The surface this nanobody covers is made mostly of short strands and their adjoining loops, mixing hydrophobic side chains with charged ones. It belongs to KdpE, the response regulator of the two-component system controlling the KDP operon, here from Bacillota.

Target sequence: MKFNDLVIDLSQRSVILGGERVKLTPTEYDLLKILATNADKVITQRQLLQQVWGGHHSESESHYLRVYNSHLRKKLEEDPTRPKLIVTESGIGYRFVTPE

Starting nanobody: EVQLVESGGGLVQPGGSLRLSCAASGRTLSVAIMAWFRQAPGQEREFVAGITWRKGTTLYADSVRGRFTNSRDNSKNTLYLQMNSLRAEDTAVYYCAALSGRYLLEEVSVSTVDYWGQGTLVTVSS

Every structure and binding outcome here is computed, and none is measured in the lab. Residues are numbered sequentially along each chain, without an antibody numbering scheme. Each mutant is made from the best nanobody so far, the baseline, and compared with it.

## Mutant 1

Is binding tighter or looser after Ala32 to Pro and Leu104 to Phe?

Prediction: Much looser. In the baseline, Ala32 of CDR1 rests against the target's Gly18, and Leu104 of CDR3 lies across the target's Ile16, Glu20 and Arg21. The mutant has no reliable placement. Proline may distort the loop, or the phenyl ring may fit poorly where leucine sits.

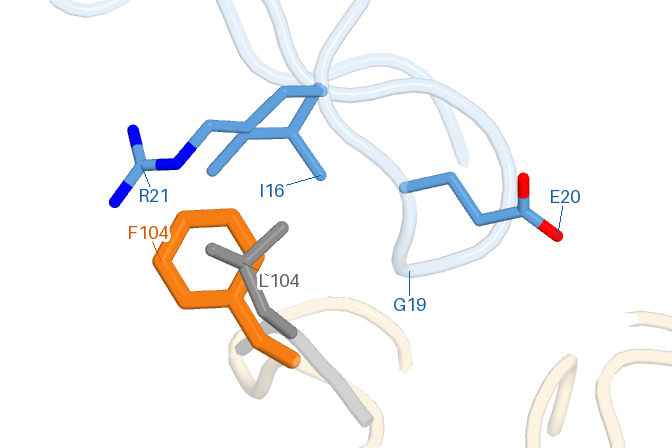
Leu104 to Phe, with the old side chain gray, the new one orange, and target residues Ile16, Gly19, Glu20 and Arg21 blue. Only one of the repeated predictions is pictured each time, with dashes for its possible hydrogen bonds; the text goes by what most predictions agree on, which may be fewer bonds.

## Mutant 2

Is the nanobody a worse binder after Ser30 to Gln and Leu104 to His?

Prediction: Yes, far worse. Ser30 normally touches the target's Asn4, and where the new side chains settle is uncertain. Histidine is more polar than leucine and plausibly a poorer partner for the target's Ile16, though the longer glutamine could also contribute.

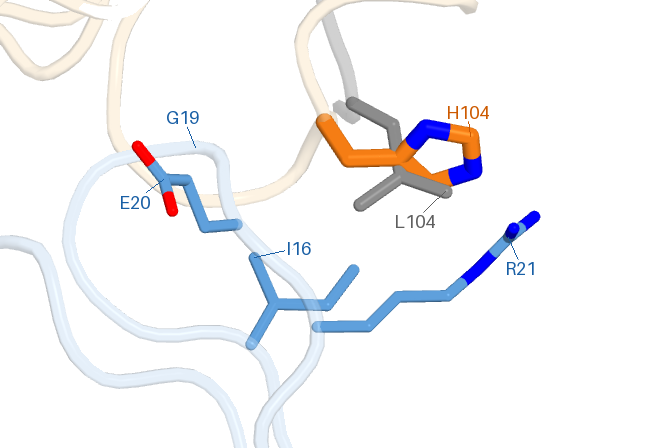
Leu104 to His beside target residues Ile16, Gly19, Glu20 and Arg21.

## Mutant 3

Would a nanobody ordered with Thr52 to Gln and Arg54 to Met bind better or worse?

Prediction: Much worse. In CDR2, Thr52 hydrogen-bonds to the target's Glu20, while Arg54 forms a salt bridge with the target's Asp5 and leans on its Leu17. No dependable complex emerges for the mutant. Methionine cannot keep the salt bridge, and glutamine may overshoot the hydrogen bond.

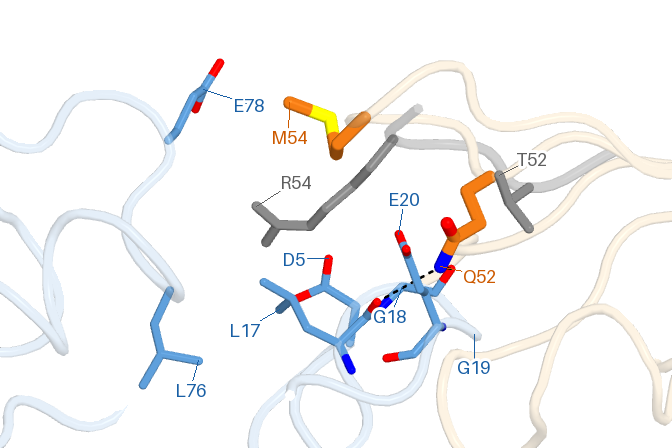
Arg54 to Met and Thr52 to Gln, with target residues including Asp5, Leu17 and Glu20.

## Mutant 4

What is the expected outcome of Thr28 to Asn, Arg102 to Ala and Tyr103 to Arg?

Prediction: Likely improved, and all three enter the baseline. Arg102 contacts the target's Val7 but brings a positive charge close to its Lys2. Alanine only grazes that patch, so relief of repulsion is a plausible cause, though not an isolated one. Binder position 28 makes no lasting contact either way, and position 103 stays marginal. The binder's Leu29 also gains contact with the target's Asn4.

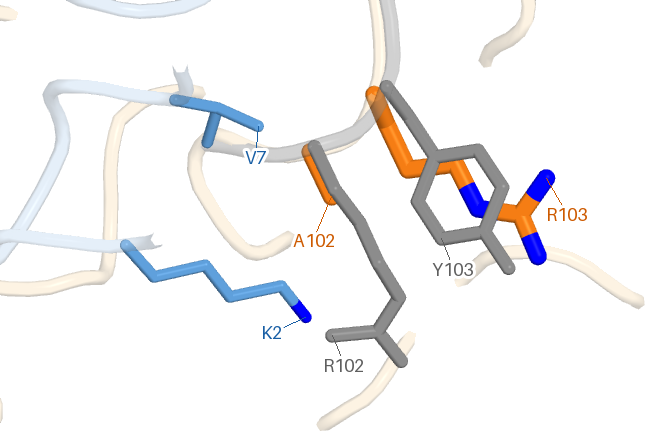
Arg102 to Ala and Tyr103 to Arg, with target residues Lys2 and Val7.

## Mutant 5

What happens to binding with Ser30 to Phe, Ile33 to Thr and Leu104 to Tyr?

Prediction: It probably deteriorates sharply. Ile33 covers the target's Gly19, and threonine offers less nonpolar surface for that job. The two rings add bulk where the baseline meets the target's Asn4 and Ile16. Without a trustworthy model of this complex, any of the three could be responsible.

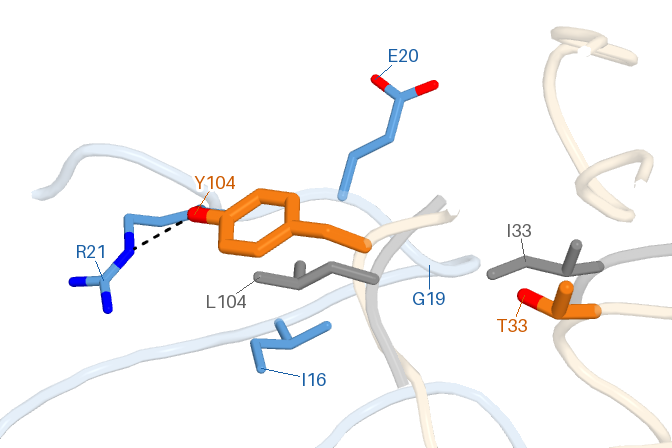
Leu104 to Tyr and Ile33 to Thr, with target residues Ile16, Gly19, Glu20 and Arg21.

## Mutant 6

What is the verdict on Leu29 to Thr, Ser30 to Ile and Ala102 to Leu: tighter, looser or the same?

Prediction: Looser. Leu29 and Ser30 both touch the target's Asn4, whereas neither replacement holds a contact. Leu102 does reach the target's Lys2, but this apparently fails to repay the losses in CDR1.

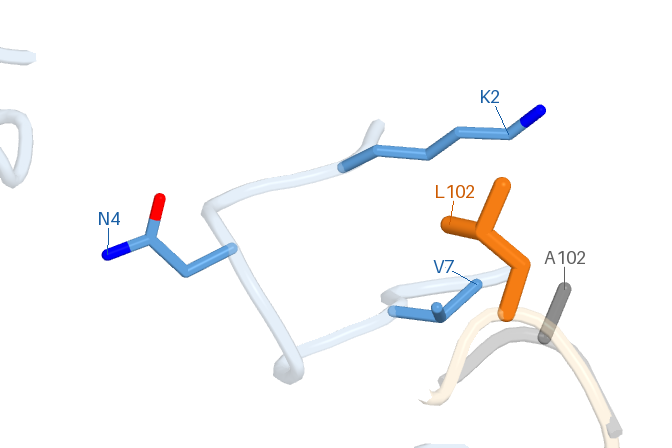
Ala102 to Leu, with target residues Lys2, Asn4 and Val7.

## Mutant 7

Is binding tighter or looser after Ile33 to Phe and Thr52 to Ile?

Prediction: Far looser. The original residues meet the target's Gly19 and Glu20, and the mutant finds no convincing fit. Isoleucine is branched like threonine but lacks the hydroxyl to bond with that glutamate, while phenylalanine may crowd the glycine.

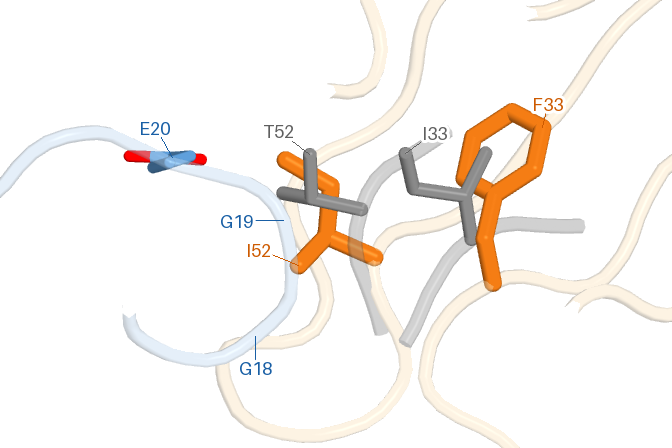
Thr52 to Ile and Ile33 to Phe, with target residues Gly18, Gly19 and Glu20.

## Mutant 8

Does the nanobody bind worse after Thr52 to His, Arg54 to Lys and Gly101 to Arg?

Prediction: Yes, much worse. In this baseline Arg54 bridges both Asp5 and Glu78 of the target, and Gly101 skims its Asp5, Val7, Ile16 and Gly19. The new contacts are unresolved. Lysine keeps the charge but may not span both acids, and the larger residues at 52 and 101 may lack room.

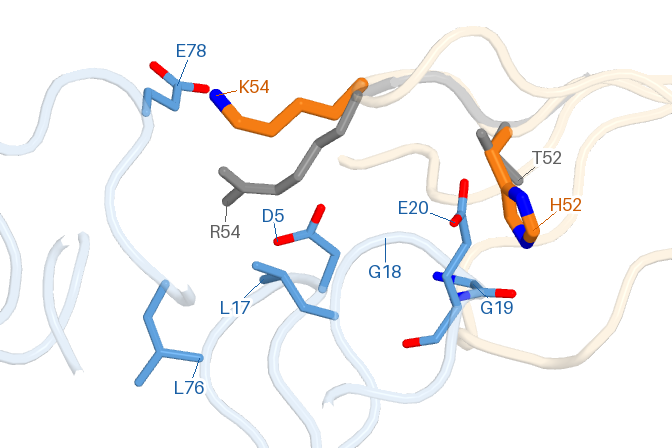
Arg54 to Lys and Thr52 to His, laid onto the baseline's pose, with target residues including Asp5, Glu20 and Glu78.

## Mutant 9

If you order Leu104 to Thr with Leu105 to Gln, should you expect better or worse binding?

Prediction: Worse. Thr104 still touches the target's Ile16 but loses leucine's contact with its Glu20 and Arg21, presumably for lack of reach. Leu105 has a backbone hydrogen bond to the target's Gly19, which Gln105 merely brushes, suggesting that the loop shifts. A new hydrogen bond from the binder's Ser30 to the backbone of the target's Asn4 does not appear to compensate.

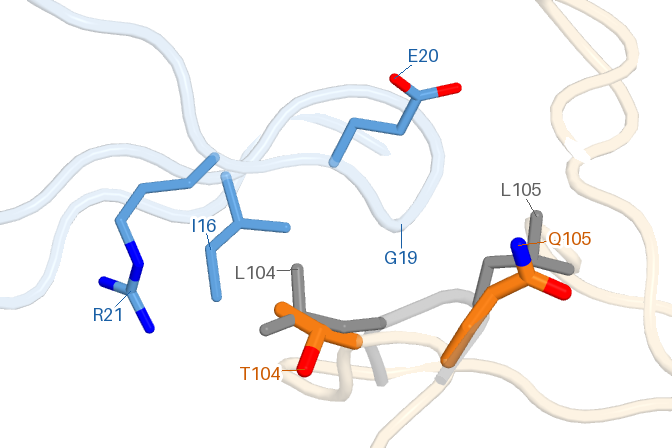
Leu104 to Thr and Leu105 to Gln, with target residues Ile16, Gly19, Glu20 and Arg21.

## Mutant 10

How should Leu29 to Asn, Ala32 to Ser and Thr52 to Lys compare with the baseline?

Prediction: Likely severely impaired. Polar groups replace the nonpolar side chains against the target's Asn4 and Gly18, and no clear binding arrangement results. Lysine might seem a natural partner for the target's Glu20, but it may be too long where threonine already reaches.

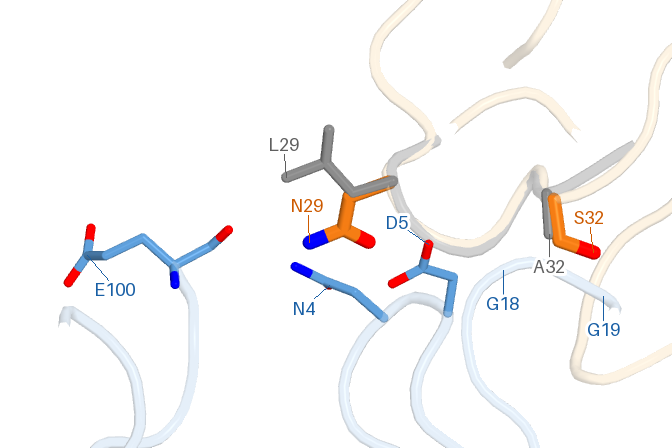
Leu29 to Asn and Ala32 to Ser, laid onto the baseline's pose, with target residues including Asn4 and Gly18.

## Mutant 11

What happens when the nanobody carries Gly101 to Ala and Leu104 to Tyr?

Prediction: Binding probably falls steeply. The mutant cannot be placed with confidence. Gly101 lies just off the target's surface, where even a methyl group might intrude. Tyrosine again swaps a rigid ring for the leucine spanning the target's Ile16, Glu20 and Arg21.

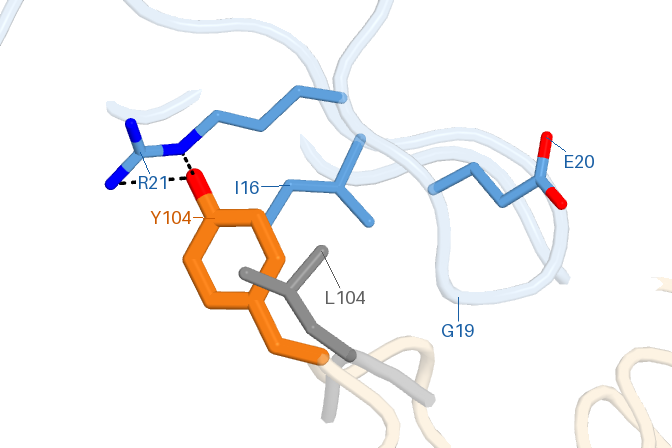
Leu104 to Tyr, with target residues Ile16, Gly19, Glu20 and Arg21.

## Mutant 12

Do Ala32 to Ser, Thr57 to Asn and Gly101 to Ile leave binding tighter, looser or the same?

Prediction: Much looser. Ala32 touches the target's Gly18, and Thr57 joins Thr52 in hydrogen-bonding to the target's Glu20. The mutant's contacts are uncertain, but asparagine may miss that bond, and isoleucine may push CDR3 off the surface.

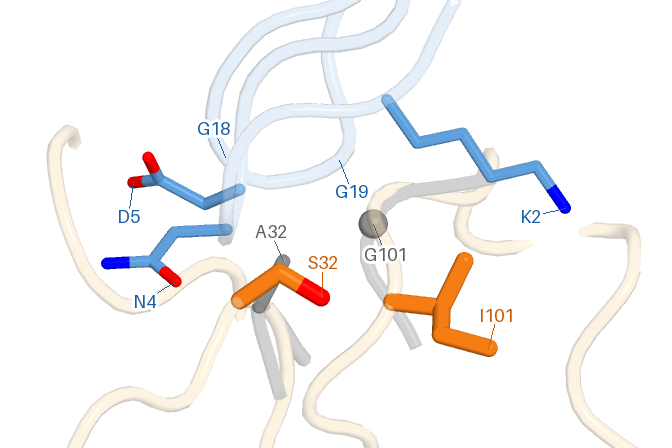
Ala32 to Ser and Gly101 to Ile, with target residues including Asp5, Gly18 and Gly19.

## Mutant 13

Is binding tighter or looser after Leu29 to Tyr, Ser30 to Arg and Leu105 to Tyr?

Prediction: Far looser. Both residues beside the target's Asn4 grow, as does the one whose backbone bonds to its Gly19. Crowding is conceivable, but no reliable structure is available to explain the result.

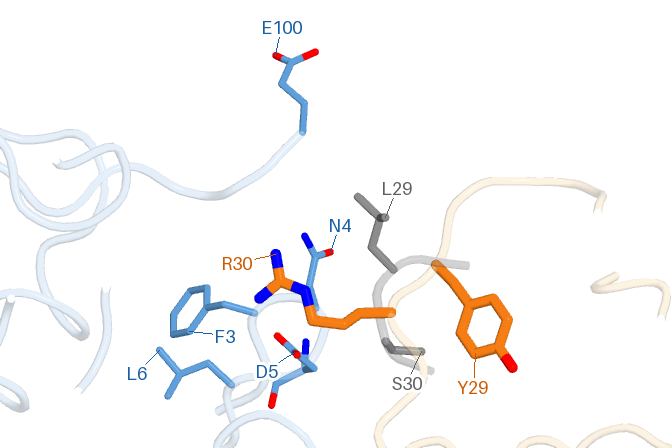
Ser30 to Arg and Leu29 to Tyr, laid onto the baseline's pose, with target residues including Phe3, Asn4 and Asp5.

## Mutant 14

Is the nanobody a worse binder after Val31 to Thr and Ala32 to Leu?

Prediction: No, it binds far better, and both substitutions join the baseline. Val31 has no stable contact, whereas Thr31 settles against the target's Asp5. Leu32 gives up alanine's contact with the target's Gly18.

Elsewhere in the binder, Ser30 gains a hydrogen bond to the target's Glu78, and Leu29 leaves the target's Asn4. Thr52 and Thr57 of the binder gain packing against the target's Gly19 and Glu20, respectively. The pair may reseat CDR1 and draw CDR2 closer, although neither substitution is tested alone.

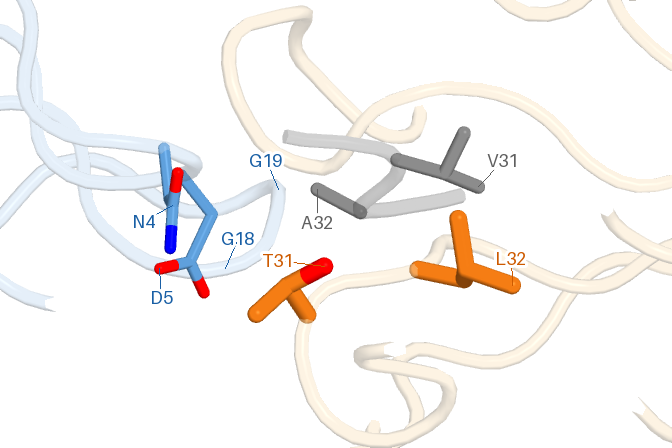
Ala32 to Leu and Val31 to Thr, with target residues Asn4, Asp5, Gly18 and Gly19.

## Mutant 15

Would a nanobody ordered with Thr31 to Val, Ala102 to Arg and Arg103 to Tyr bind better or worse?

Prediction: Much worse. All three restore starting residues, and the contacts explain little. Val31 still touches the target's Asp5, Tyr103 remains peripheral, and Arg102 presses on the target's Asp5 and Val7, which alanine only grazes. The cost may lie in losing a hydroxyl beside an acid, or in accommodating a large charged side chain at 102.

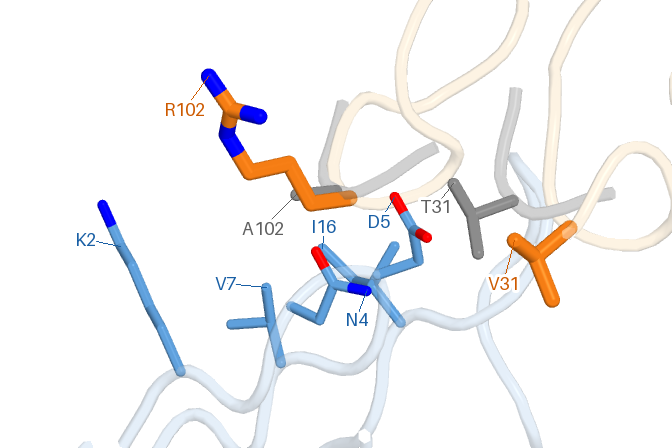
Ala102 to Arg and Thr31 to Val, with target residues including Lys2, Asp5 and Val7.

## Mutant 16

What outcome is expected from Arg54 to Asn, Thr57 to Tyr and Leu104 to Gln?

Prediction: Likely greatly impaired. The baseline residues engage the target's Asp5 and Glu78, its Glu20, and the patch around its Ile16, respectively, and the mutant has no well-defined position. Asparagine cannot form the salt bridges, tyrosine probably misplaces the hydroxyl, and glutamine makes a nonpolar contact polar.

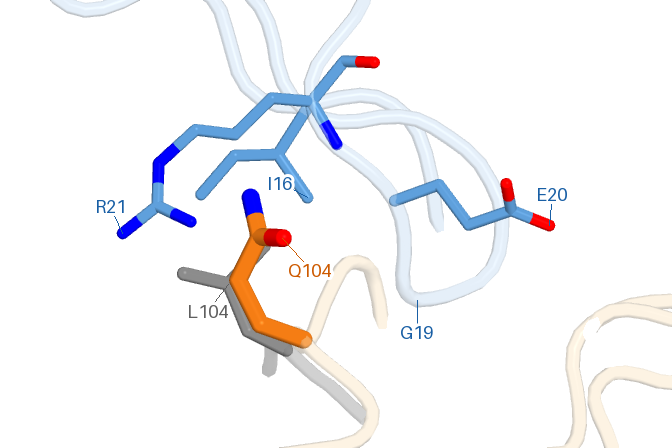
Leu104 to Gln, laid onto the baseline's pose, with target residues Ile16, Gly19, Glu20 and Arg21.

## What the target wants

The best design overall is mutant 14, predicted to bind far better than the start, with moderate confidence in its modelled interface. It carries Thr28 to Asn, Val31 to Thr, Ala32 to Leu, Arg102 to Ala and Tyr103 to Arg.

Final sequence: EVQLVESGGGLVQPGGSLRLSCAASGRNLSTLIMAWFRQAPGQEREFVAGITWRKGTTLYADSVRGRFTNSRDNSKNTLYLQMNSLRAEDTAVYYCAALSGARLLEEVSVSTVDYWGQGTLVTVSS

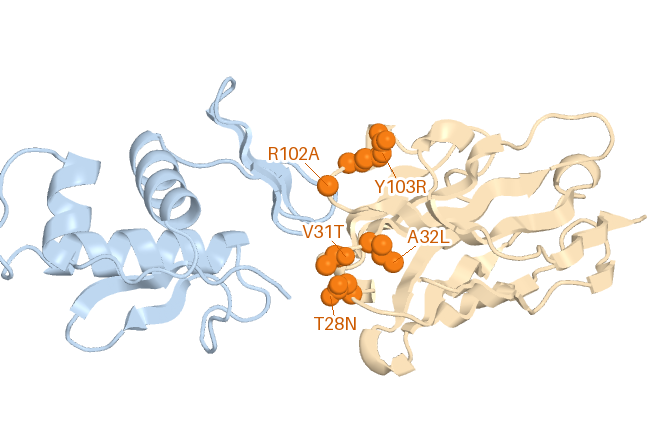
The whole final complex, with the target pale blue, the binder pale orange, and side chains that differ from the start as orange spheres.

The predictions favor a binder that grips the target's loop from Gly18 to Arg21. Short hydroxyl side chains at binder positions 52 and 57 bond to the target's Glu20, with the binder's Lys55 resting alongside. Aliphatic Ile33 and Leu104 of the binder supply packing. Its Gly101 and Leu105 pair backbone to backbone with the loop, and its Glu106 forms a salt bridge with the target's Arg21.

Near the target's Asp5 and Glu78, the favored binder has Arg54 to bridge both acids and small polar residues at 30 and 31. Alanine is preferred at 102, near the target's Lys2, and position 32 accepts leucine without needing a contact of its own.

Because the substitutions come in groups, advice on any single position is an inference. With that caution, the predictions argue against rings or polar residues at binder position 104, larger replacements for Thr52, any side chain at 101, loss of Arg54, bulk at 30, and arginine at 102.